Substitutions in a nanobody against a Fusobacteriales CRISPR-associated protein

The target, a CRISPR-associated protein from Fusobacteriales, or possibly one domain of it: MKHKVIVFLSHDLDDIQKNELKVKYGVEEIIFLPEDLQKIWSNVFCDENYVKDLEKLKIFMNNNLKEKDCIIAQGNWGYVYTLVTEAKKNGFIPLYGFSYRDGEDKIVNGEKVRISKFKHVKFMEY

The starting binder, a 118-residue nanobody: QVQLQESGGGLVQAGGSLRLSCAASAAIFSNNNMGWYRQAPGKERAAAAAANTGGTSYAADSVKGRFTISRDNAKNTVYLQMNSLKPEDTAVYYCAAWDTRKLTIDYWGQGTQVTVSS

Predicted structure:
């Protein structure tokens, strides 16, 4: 069965992540958010549009997926919670990338600064 | 035109091992992810294992720890080492190749039968 994934992220997927989705979740199509929805996902504001913008994301998800299709959702906690809850109700598989934080010290403007890097390990189900 | 050629299928007892081979042209091999799909009787074709051009491998949960995929760059050949075989591993196994930029399969082999008896 050919499955799809919608990516609710602020960054692209790499070849490692794509192959994991293909082999473990049967994903053969990746749906990125259109520009207007990507702006919403990347810039959640606590204003009068909060609920309306979240509803746009839910409608997009529900209109583009079938049972056992996936979402990847990482970002604003309230938006993620709502999308994950809706995904489970519709038989979608909500995923997040599990990563290890790997820290490195650097000197910036004469001060020691700890810079964090993240290494993808695998996708996990919510 | 045969662009991917599987070999090494056959009958094996449960608990046994088998190694599948897939020979590819140099052009297909060097530029693509390579993998093995399987189709059990009455089931849809599904991914079992894959390896990217850099040698990173992936396995479906159903075969993780039992199947190992590897690539031999000198022979333009991908292998599937299948250990601790179970009757549910009975399927036609297909070699596949796809562009690193996409998920859709560009090339399929003709398939090789693996039958695991109790």
């Amino acid at each position: 069965m050919k499955h799809k994934v919608i990516v609710f992220l602020s960054h692209d997927l790499d070849d490692i992540q794509k192959n994991e989705l293909k082999v473990k979740y049967g994903v053969e199509e990746i749906i990125f958010l259109p520009e207007d929805l990507q702006k919403i996902w990347s810039n959640v504001f606590c204003d009068e549009n909060y609920v309306k913008d979240l509803e746009k994301l839910k409608i997009f998800m529900n209109n583009n997926l079938k049972e056992k299709d996936c979402i990847i959702a990482q970002g604003n906690w309230g938006y993620v919670y709502t999308l994950v809850t809706e995904a489970k109700k519709n038989g979608f598989i909500p995923l997040y990338g599990f990563s290890y934080r790997d820290g490195e010290d650097k000197i910036v403007n004469g001060e020691k600064v700890r810079i964090s890097k993240f290494k993808h390990v695998k996708f996990m189900e919510y | 035109q045969v662009q991917l050629q599987e070999s090494g299928g056959g009958l094996v007892q449960a608990g046994g091992s088998l190694r599948l081979s897939c020979a590819a042209s140099a052009a297909i091999f060097s530029n693509n992810n390579m993998g093995w799909y399987r189709q059990a009787p009455g089931k849809e074709r599904a991914a079992a294992a894959a390896a990217n051009t850099g040698g990173t491998s992936y396995a479906a949960d159903s075969v993780k720890g039992r199947f190992t995929i590897s690539r031999d760059n000198a022979k333009n050949t991908v292998y599937l080492q299948m250990n601790s075989l179970k009757p549910e591993d009975t399927a036609v196994y297909y070699c596949a190749a796809w562009d690193t930029r996409k998920l859709t399969i560009d090339y399929w082999g003709q398939g090789t039968q693996v039958t695991v008896s109790s």

The site centred on a helical stretch of the target from Asp15 to Lys24, rich in charged side chains. Beside it lay target Val27, Glu28, strand residues Glu29 and Ile30, Phe32 and the N-terminal Met1. Numbering is sequential along each chain and follows no antibody scheme. All structures and outcomes here were computed, and none was confirmed by experiment. Each variant was built on the current lead, the best design up to that point, and compared with it.

1. The first variant combined Asn33Arg, Ala50Arg, Ala59Asp and Leu103Ile in the nanobody. Asn33, in CDR1, had hydrogen-bonded to target Asp15 and Asn19, while both CDR2 alanines grazed target Val23. Leu103, in CDR3, had packed against target Lys18, Lys22 and Val27 through Ile30. Predicted binding was reduced, and the model found no reliable pose. Two long arginines may have crowded the helix, though no substitution was tested alone.

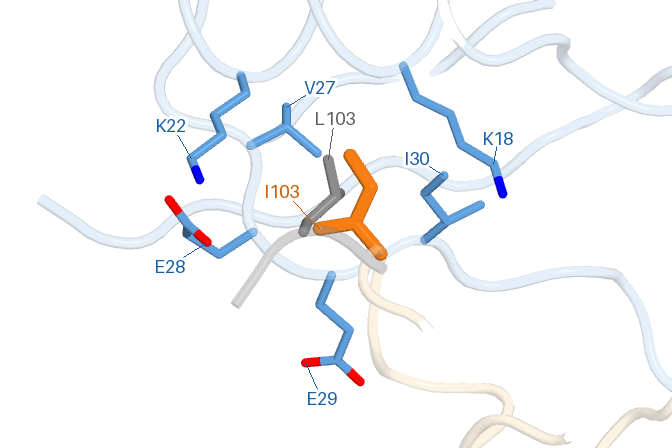
Leu103Ile beside target Lys18, Lys22 and Ile30, with the old side chain gray, the new one orange and target residues blue. Each close-up shows one of several predicted models, with close polar atoms joined by dashes; the text counts only contacts that most of the models share.

2. Next came Asn33Lys, Tyr58Arg, Leu103Lys and Ile105Ser. Besides changing Asn33 and Leu103, these replaced a CDR2 tyrosine resting on target Ile16, Asn19 and Val23, and a CDR3 isoleucine brushing target Lys22. The variant was expected to be a weaker binder. Its placement was uncertain, perhaps because it traded packing for positive charges near the target's lysines.

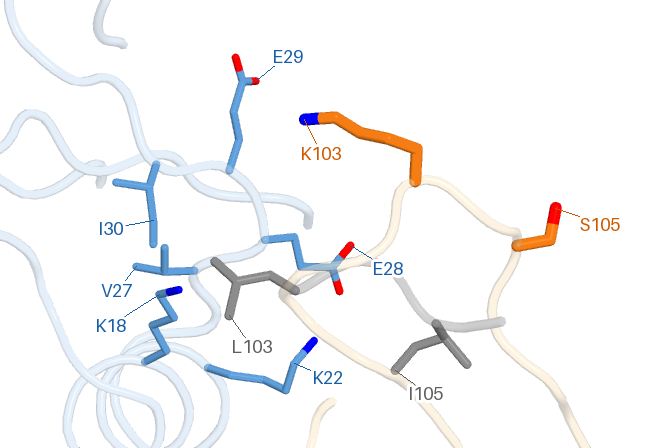
Leu103Lys and Ile105Ser laid onto the earlier pose, near target Lys18, Lys22 and Ile30.

3. Asn33Trp, Ala50Val, Arg101Glu and Leu103Asp revisited three positions and added Arg101, a CDR3 residue in slight contact with target Lys18. By the model, this variant was less likely to bind, so the starting design remained the current lead. No dependable pose emerged. Aspartate would be a poor substitute for leucine against target Val27 and Ile30, which was one possible cause.

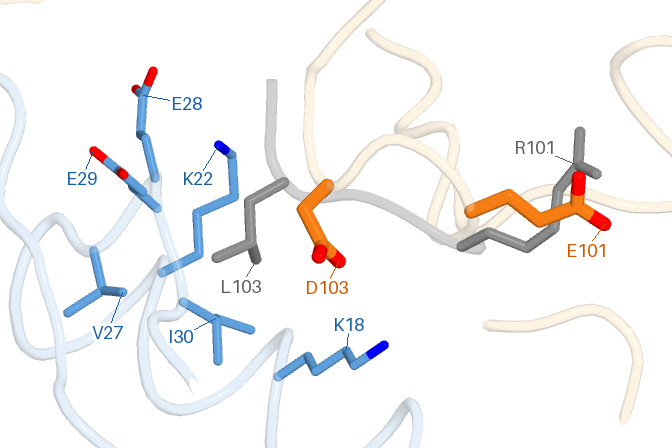
Leu103Asp and Arg101Glu with target Lys18, Lys22 and Val27 through Ile30.

4. Asn33Asp, made alone, put a negative charge in place of the amide bonded to target Asp15 and Asn19. Predicted binding improved, and this became the current lead. The pose shifted, with Asp33 forming a salt bridge to target Lys22. Nanobody Arg45 paired with target Glu28, and nanobody Asn52 gained a hydrogen bond to target Asn19 as Trp98 lost its own. Nanobody Tyr58 left target Ile16, and nanobody Lys64 no longer sat near the like-charged target Lys24. Better charge matching across the interface probably helped.

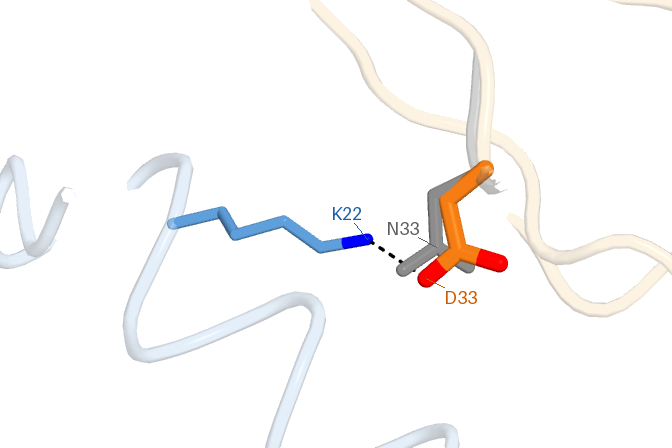
Asn33Asp and target Lys22, with the old binder laid onto the new pose.

5. Ala50Tyr, Arg101Met and Thr104Asn were tried together. In the shifted pose, Ala50 had lightly touched target Asn19, Lys22 and Val23, Arg101 had lain against target Phe32, and Thr104 against target Glu29. Predicted binding fell sharply, leaving no trustworthy pose. A tyrosine ring may have been too large for the gap between position 50 and the helix.

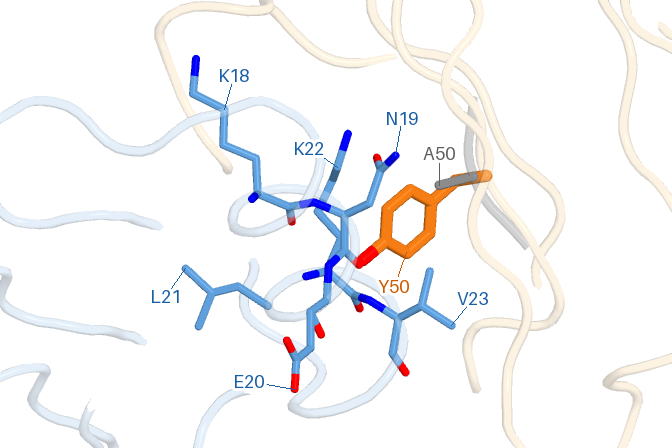
Ala50Tyr laid onto the earlier pose, facing target Lys18 through Val23.

6. Leu103Pro changed only the CDR3 leucine, which by then packed against target Lys18, Lys22 and Ile30. The model rated this variant far less likely to bind and could not place it with confidence. Proline lacks leucine's reach and constrains the backbone, so it probably disturbed both the packing and the loop's shape.

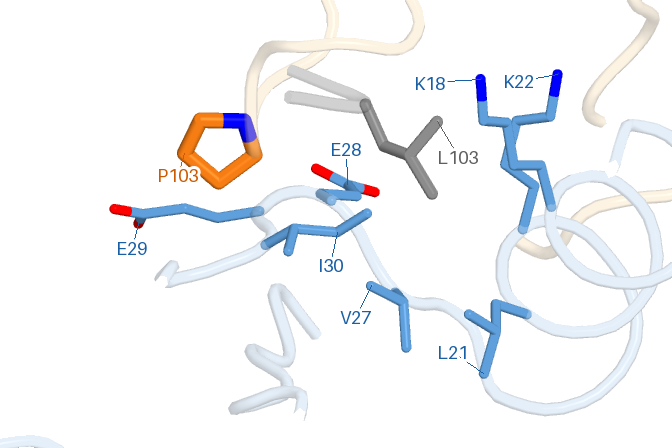
Leu103Pro laid onto the earlier pose, near target Lys18, Lys22 and Ile30.

7. This variant carried Asp33Ser, Asn52Ser, Gly54Arg and Lys102Arg. Asp33 had held the salt bridge to target Lys22, Asn52 had contacted target Asp15 and Asn19, and Gly54 had no steady partner. Lys102 had shared a backbone hydrogen bond with target Ile30. The variant was expected to be a stronger binder, and all four substitutions were carried forward. Ser52 hydrogen-bonded to target Asp15, Arg54 formed a salt bridge with that same residue, and Arg102 kept the backbone bond. Nanobody Ala50 settled against target Asn19, and the Leu103 backbone bonded to target Lys22. Better pairing with the target's aspartate may have outweighed the lost contacts of nanobody residues 33, 45 and 104.

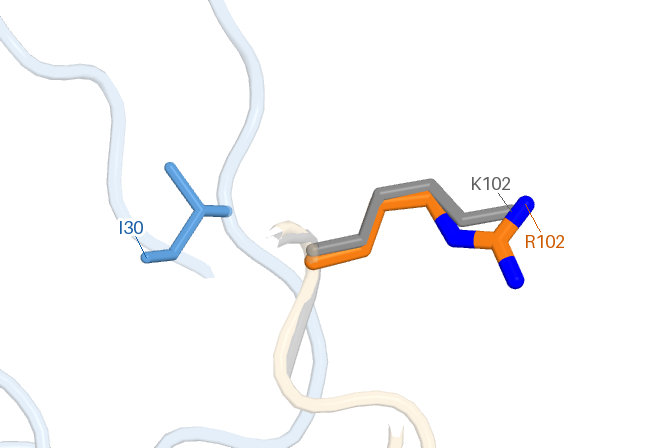
Lys102Arg beside target Ile30.

8. Asn32His, Thr56Asn and Ser57Thr followed. Nanobody Asn32 had no steady contact, and Ser57 only skimmed target Asn19. Thr56 had packed on target Asp15 and Ile16, with a backbone hydrogen bond to target Asn19. Predicted binding improved, making this the current lead. The new residues repeated the contacts of the old, while nanobody Tyr58 gained packing against target Lys24. A subtle adjustment of CDR2 was possible, but the contacts did not single out a cause.

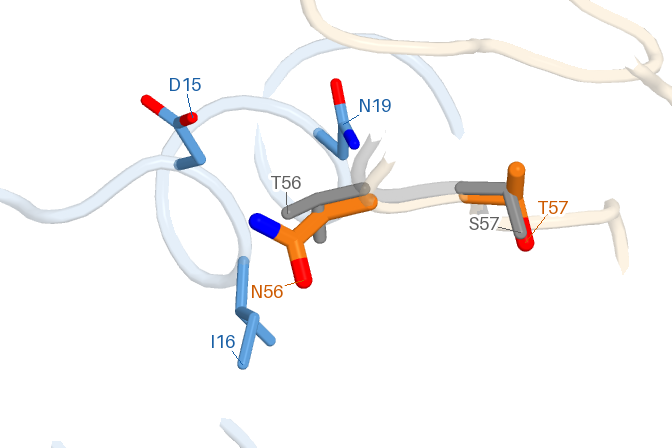
Thr56Asn and Ser57Thr with target Asp15, Ile16 and Asn19.

9. Tyr58Glu was combined with Thr100Val, Arg102His and Ile105Trp. Tyr58 had covered target Asn19, Glu20, Val23 and Lys24. The backbones of Thr100 and Arg102 had bonded to target Lys18 and Ile30, respectively, and Ile105 had leaned on target Glu28. A much weaker binder was predicted, with no secure pose. Among other possibilities, glutamate gave up the ring's broad surface and could have been repelled by target Glu20.

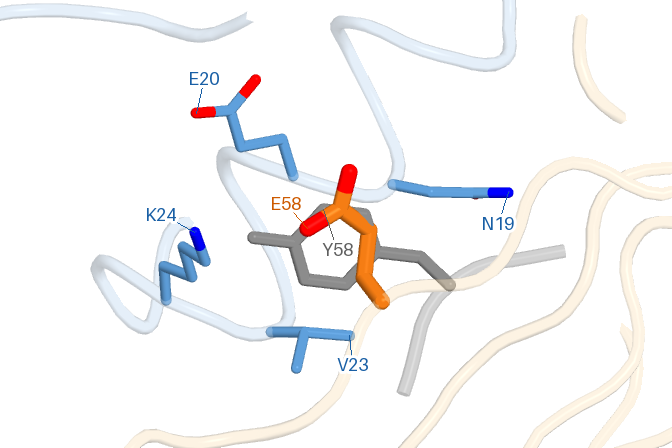
Tyr58Glu beside target Asn19, Glu20, Val23 and Lys24.

10. Ser52Ile, Tyr58Gln and Trp98Asp replaced the hydroxyl bonded to target Asp15, the ring lying along the helix, and a CDR3 tryptophan packed on target Lys22. Predicted binding was greatly reduced, and the pose became uncertain. Losing two aromatic surfaces and a hydrogen bond at once was a plausible reason.

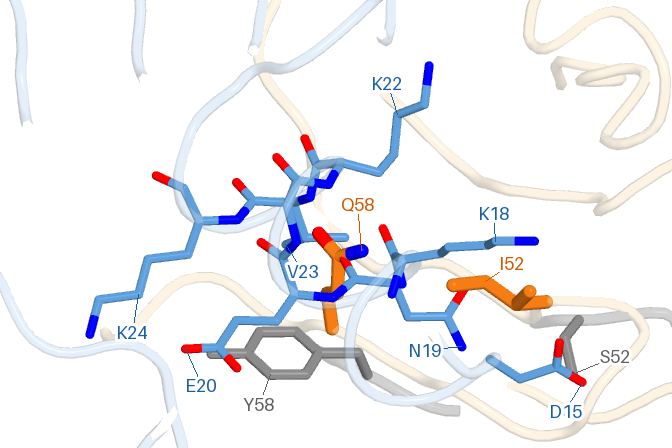
Tyr58Gln and Ser52Ile laid onto the earlier pose, along target Asp15 and Lys18 through Lys24.

11. Ser52Arg alone exchanged the serine that touched and hydrogen-bonded to target Asp15. The result was far less likely to bind, by the model, and had no convincing pose. Arginine complements aspartate in charge, but a position already so close to its partner probably lacked room for a long side chain.

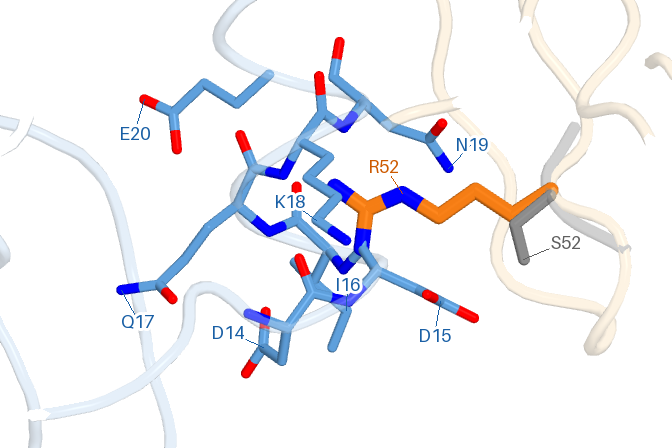
Ser52Arg laid onto the earlier pose, near target Asp14 through Glu20.

12. Ala50Ile, Ser52Leu, Thr100Ile and Leu103Arg altered residues that had met target Asn19, Asp15, Lys18 and Ile30, respectively, with Leu103 also contacting both target Lys18 and Lys22. Predicted binding dropped steeply, and the model settled on no clear pose. Every replacement was bulkier, which suggested crowding, and Arg103 may also have been repelled by the target's lysines.

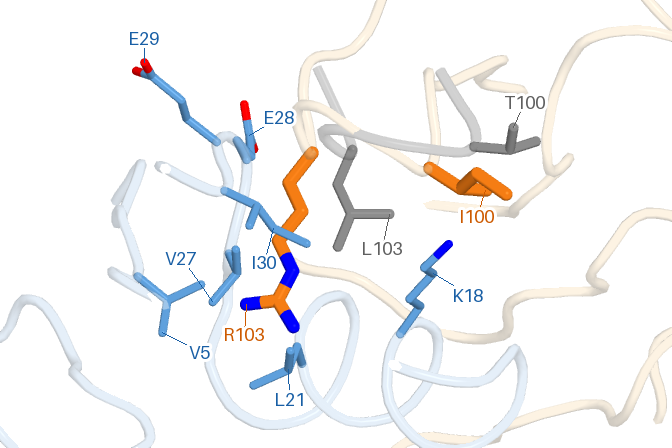
Leu103Arg and Thr100Ile laid onto the earlier pose, near target Lys18, Leu21 and Ile30.

13. Asn56His and Tyr58Leu changed CDR2 residues lying along the target helix from Asp15 to Lys24. With them came Arg101Phe and Leu103Glu, at CDR3 positions packed on target Phe32 and Ile30. This variant was expected to bind much more weakly. Without a reliable pose the cause stayed open, though replacing both Tyr58 and Leu103 put two broad contacts at risk.

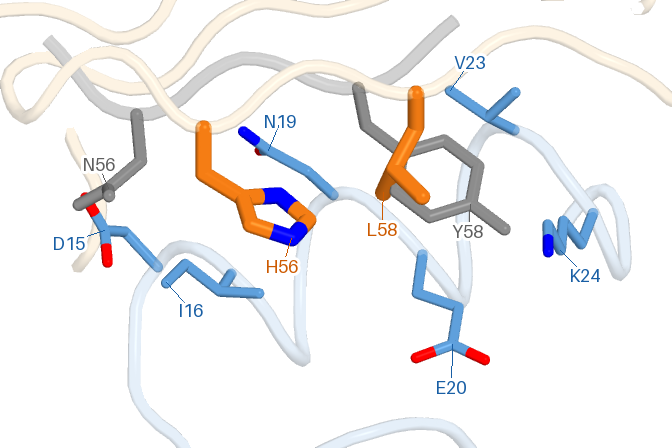
Tyr58Leu and Asn56His with target Asp15, Ile16, Asn19, Glu20, Val23 and Lys24.

14. Tyr58Trp, on its own, enlarged the ring resting on target Asn19, Glu20, Val23 and Lys24. The model judged binding far less likely and gave no firm placement. Aromatic character was apparently not enough, and the fit may have depended on tyrosine's particular shape or its hydroxyl.

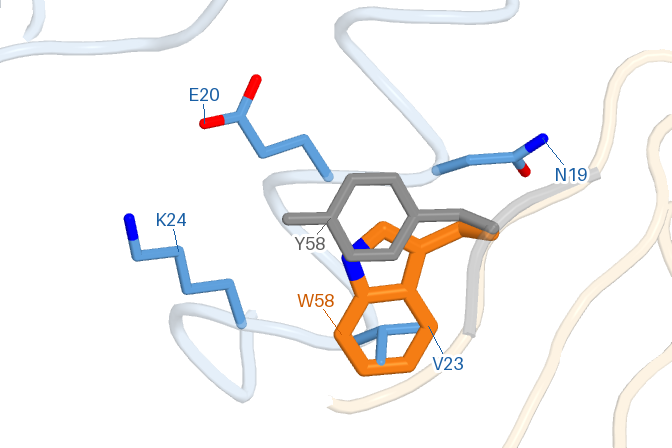
Tyr58Trp laid onto the earlier pose, against target Asn19, Glu20, Val23 and Lys24.

15. Tyr58Lys put a flexible, positively charged chain in place of that same ring. Predicted binding was heavily reduced, again without a dependable pose. Lysine might have paired with target Glu20, but it would also have neighboured target Lys24 and probably could not reproduce tyrosine's flat packing.

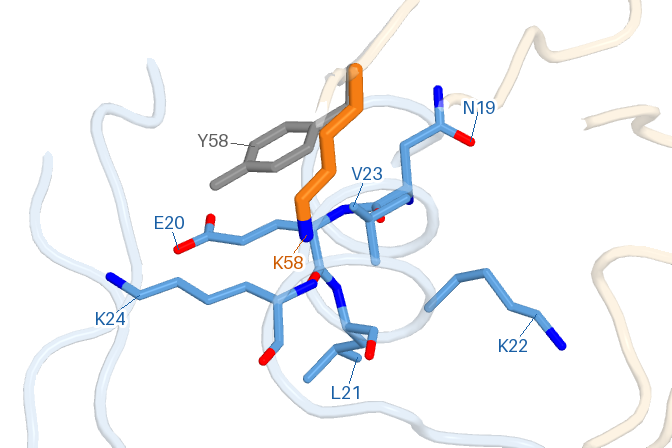
Tyr58Lys laid onto the earlier pose, beside target Asn19 through Lys24.

16. Ser52Tyr, Arg101Tyr, Leu103Ser and Ile105Tyr replaced residues that had packed on target Asp15, Phe32, Ile30 and Glu28, respectively. A far weaker binder was expected, and its position on the target was unresolved. Tyrosine may have overfilled position 52 while serine left a gap at 103, though the effects could not be separated.

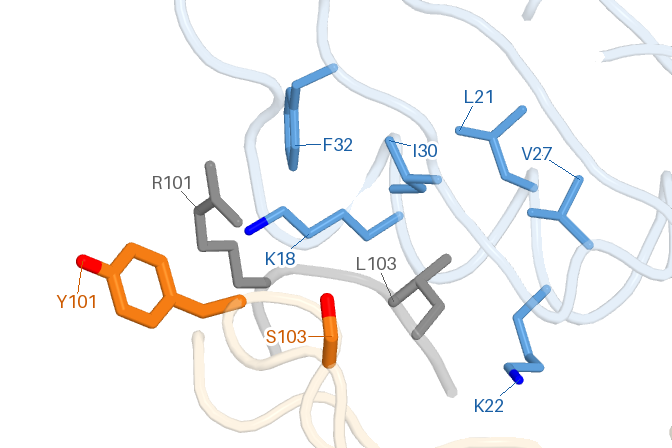
Leu103Ser and Arg101Tyr laid onto the earlier pose, near target Lys18, Lys22, Ile30 and Phe32.

17. Arg54Leu, Tyr58His, Thr100Tyr and Thr104His were made together. In the current lead, Arg54 only grazed target Asp15, and Tyr58 covered the helix around target Val23. The Thr100 backbone bonded to target Lys18, and Thr104 again touched target Glu29. Predicted binding declined sharply, with no credible pose. Histidine's smaller ring may have fitted position 58 poorly, although the other substitutions could also have been responsible.

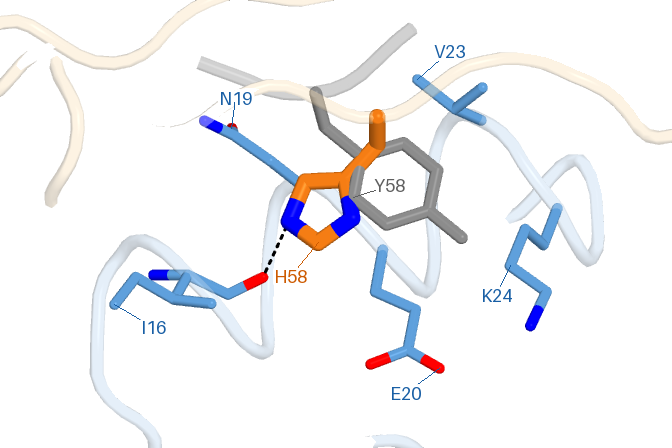
Tyr58His with target Ile16, Asn19, Glu20, Val23 and Lys24.

18. Arg102Lys restored the original residue at the position whose backbone bonded to target Ile30. By the model, the variant was far less likely to bind, and no assured pose was found. The contacts did not explain this, since lysine had made the same backbone bond in an earlier lead.

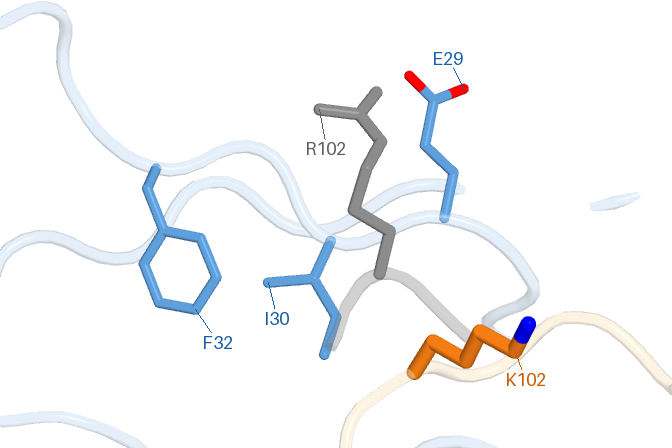
Arg102Lys beside target Glu29, Ile30 and Phe32.

The best design overall was variant 8, which carried Asn32His, Asn33Ser, Asn52Ser, Gly54Arg, Thr56Asn, Ser57Thr and Lys102Arg. Its interface was modelled with confidence, and its predicted binding was far better than that of the starting design.

Its sequence: QVQLQESGGGLVQAGGSLRLSCAASAAIFSNHSMGWYRQAPGKERAAAAAASTRGNTYAADSVKGRFTISRDNAKNTVYLQMNSLKPEDTAVYYCAAWDTRRLTIDYWGQGTQVTVSS

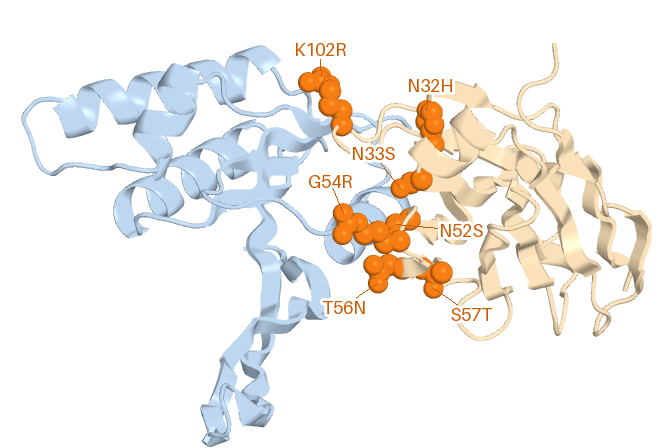
The final complex, with the target pale blue, the binder pale orange and side chains that differ from the start as orange spheres.

Against this target, the predictions favored a binder that laid CDR2 along the helix and CDR3 beside the strand. In CDR2, that meant a small polar residue at 52 for target Asp15, alanine at 50 against target Asn19, and a compact polar residue at 56 by target Asp15 and Ile16. It also meant tyrosine at 58, spanning target Asn19, Glu20, Val23 and Lys24.

In CDR3, the favored arrangement had Trp98 on target Lys22, Leu103 packed on target Lys18 and Ile30, and arginine at 102. The backbones of nanobody residues 100, 102 and 103 bonded to target Lys18, Ile30 and Lys22, while Arg101, Thr104 and Ile105 covered target Phe32, Glu29 and Glu28. Framework residues Tyr37, Glu44 and Ala47 added contacts with target Lys22, Met1 and Val23. An acidic residue at nanobody position 33 helped in one setting but proved dispensable.

The clearest things to avoid, each tested alone, were arginine at 52, tryptophan or lysine at 58, proline at 103 and, in the best design, lysine at 102. Larger residues at 50 and other replacements at 52, 58 and 103 also fared poorly, but only in combinations. Despite the site's many charges, the predictions suggested that a complementary charge was useful only where the side chain also fitted.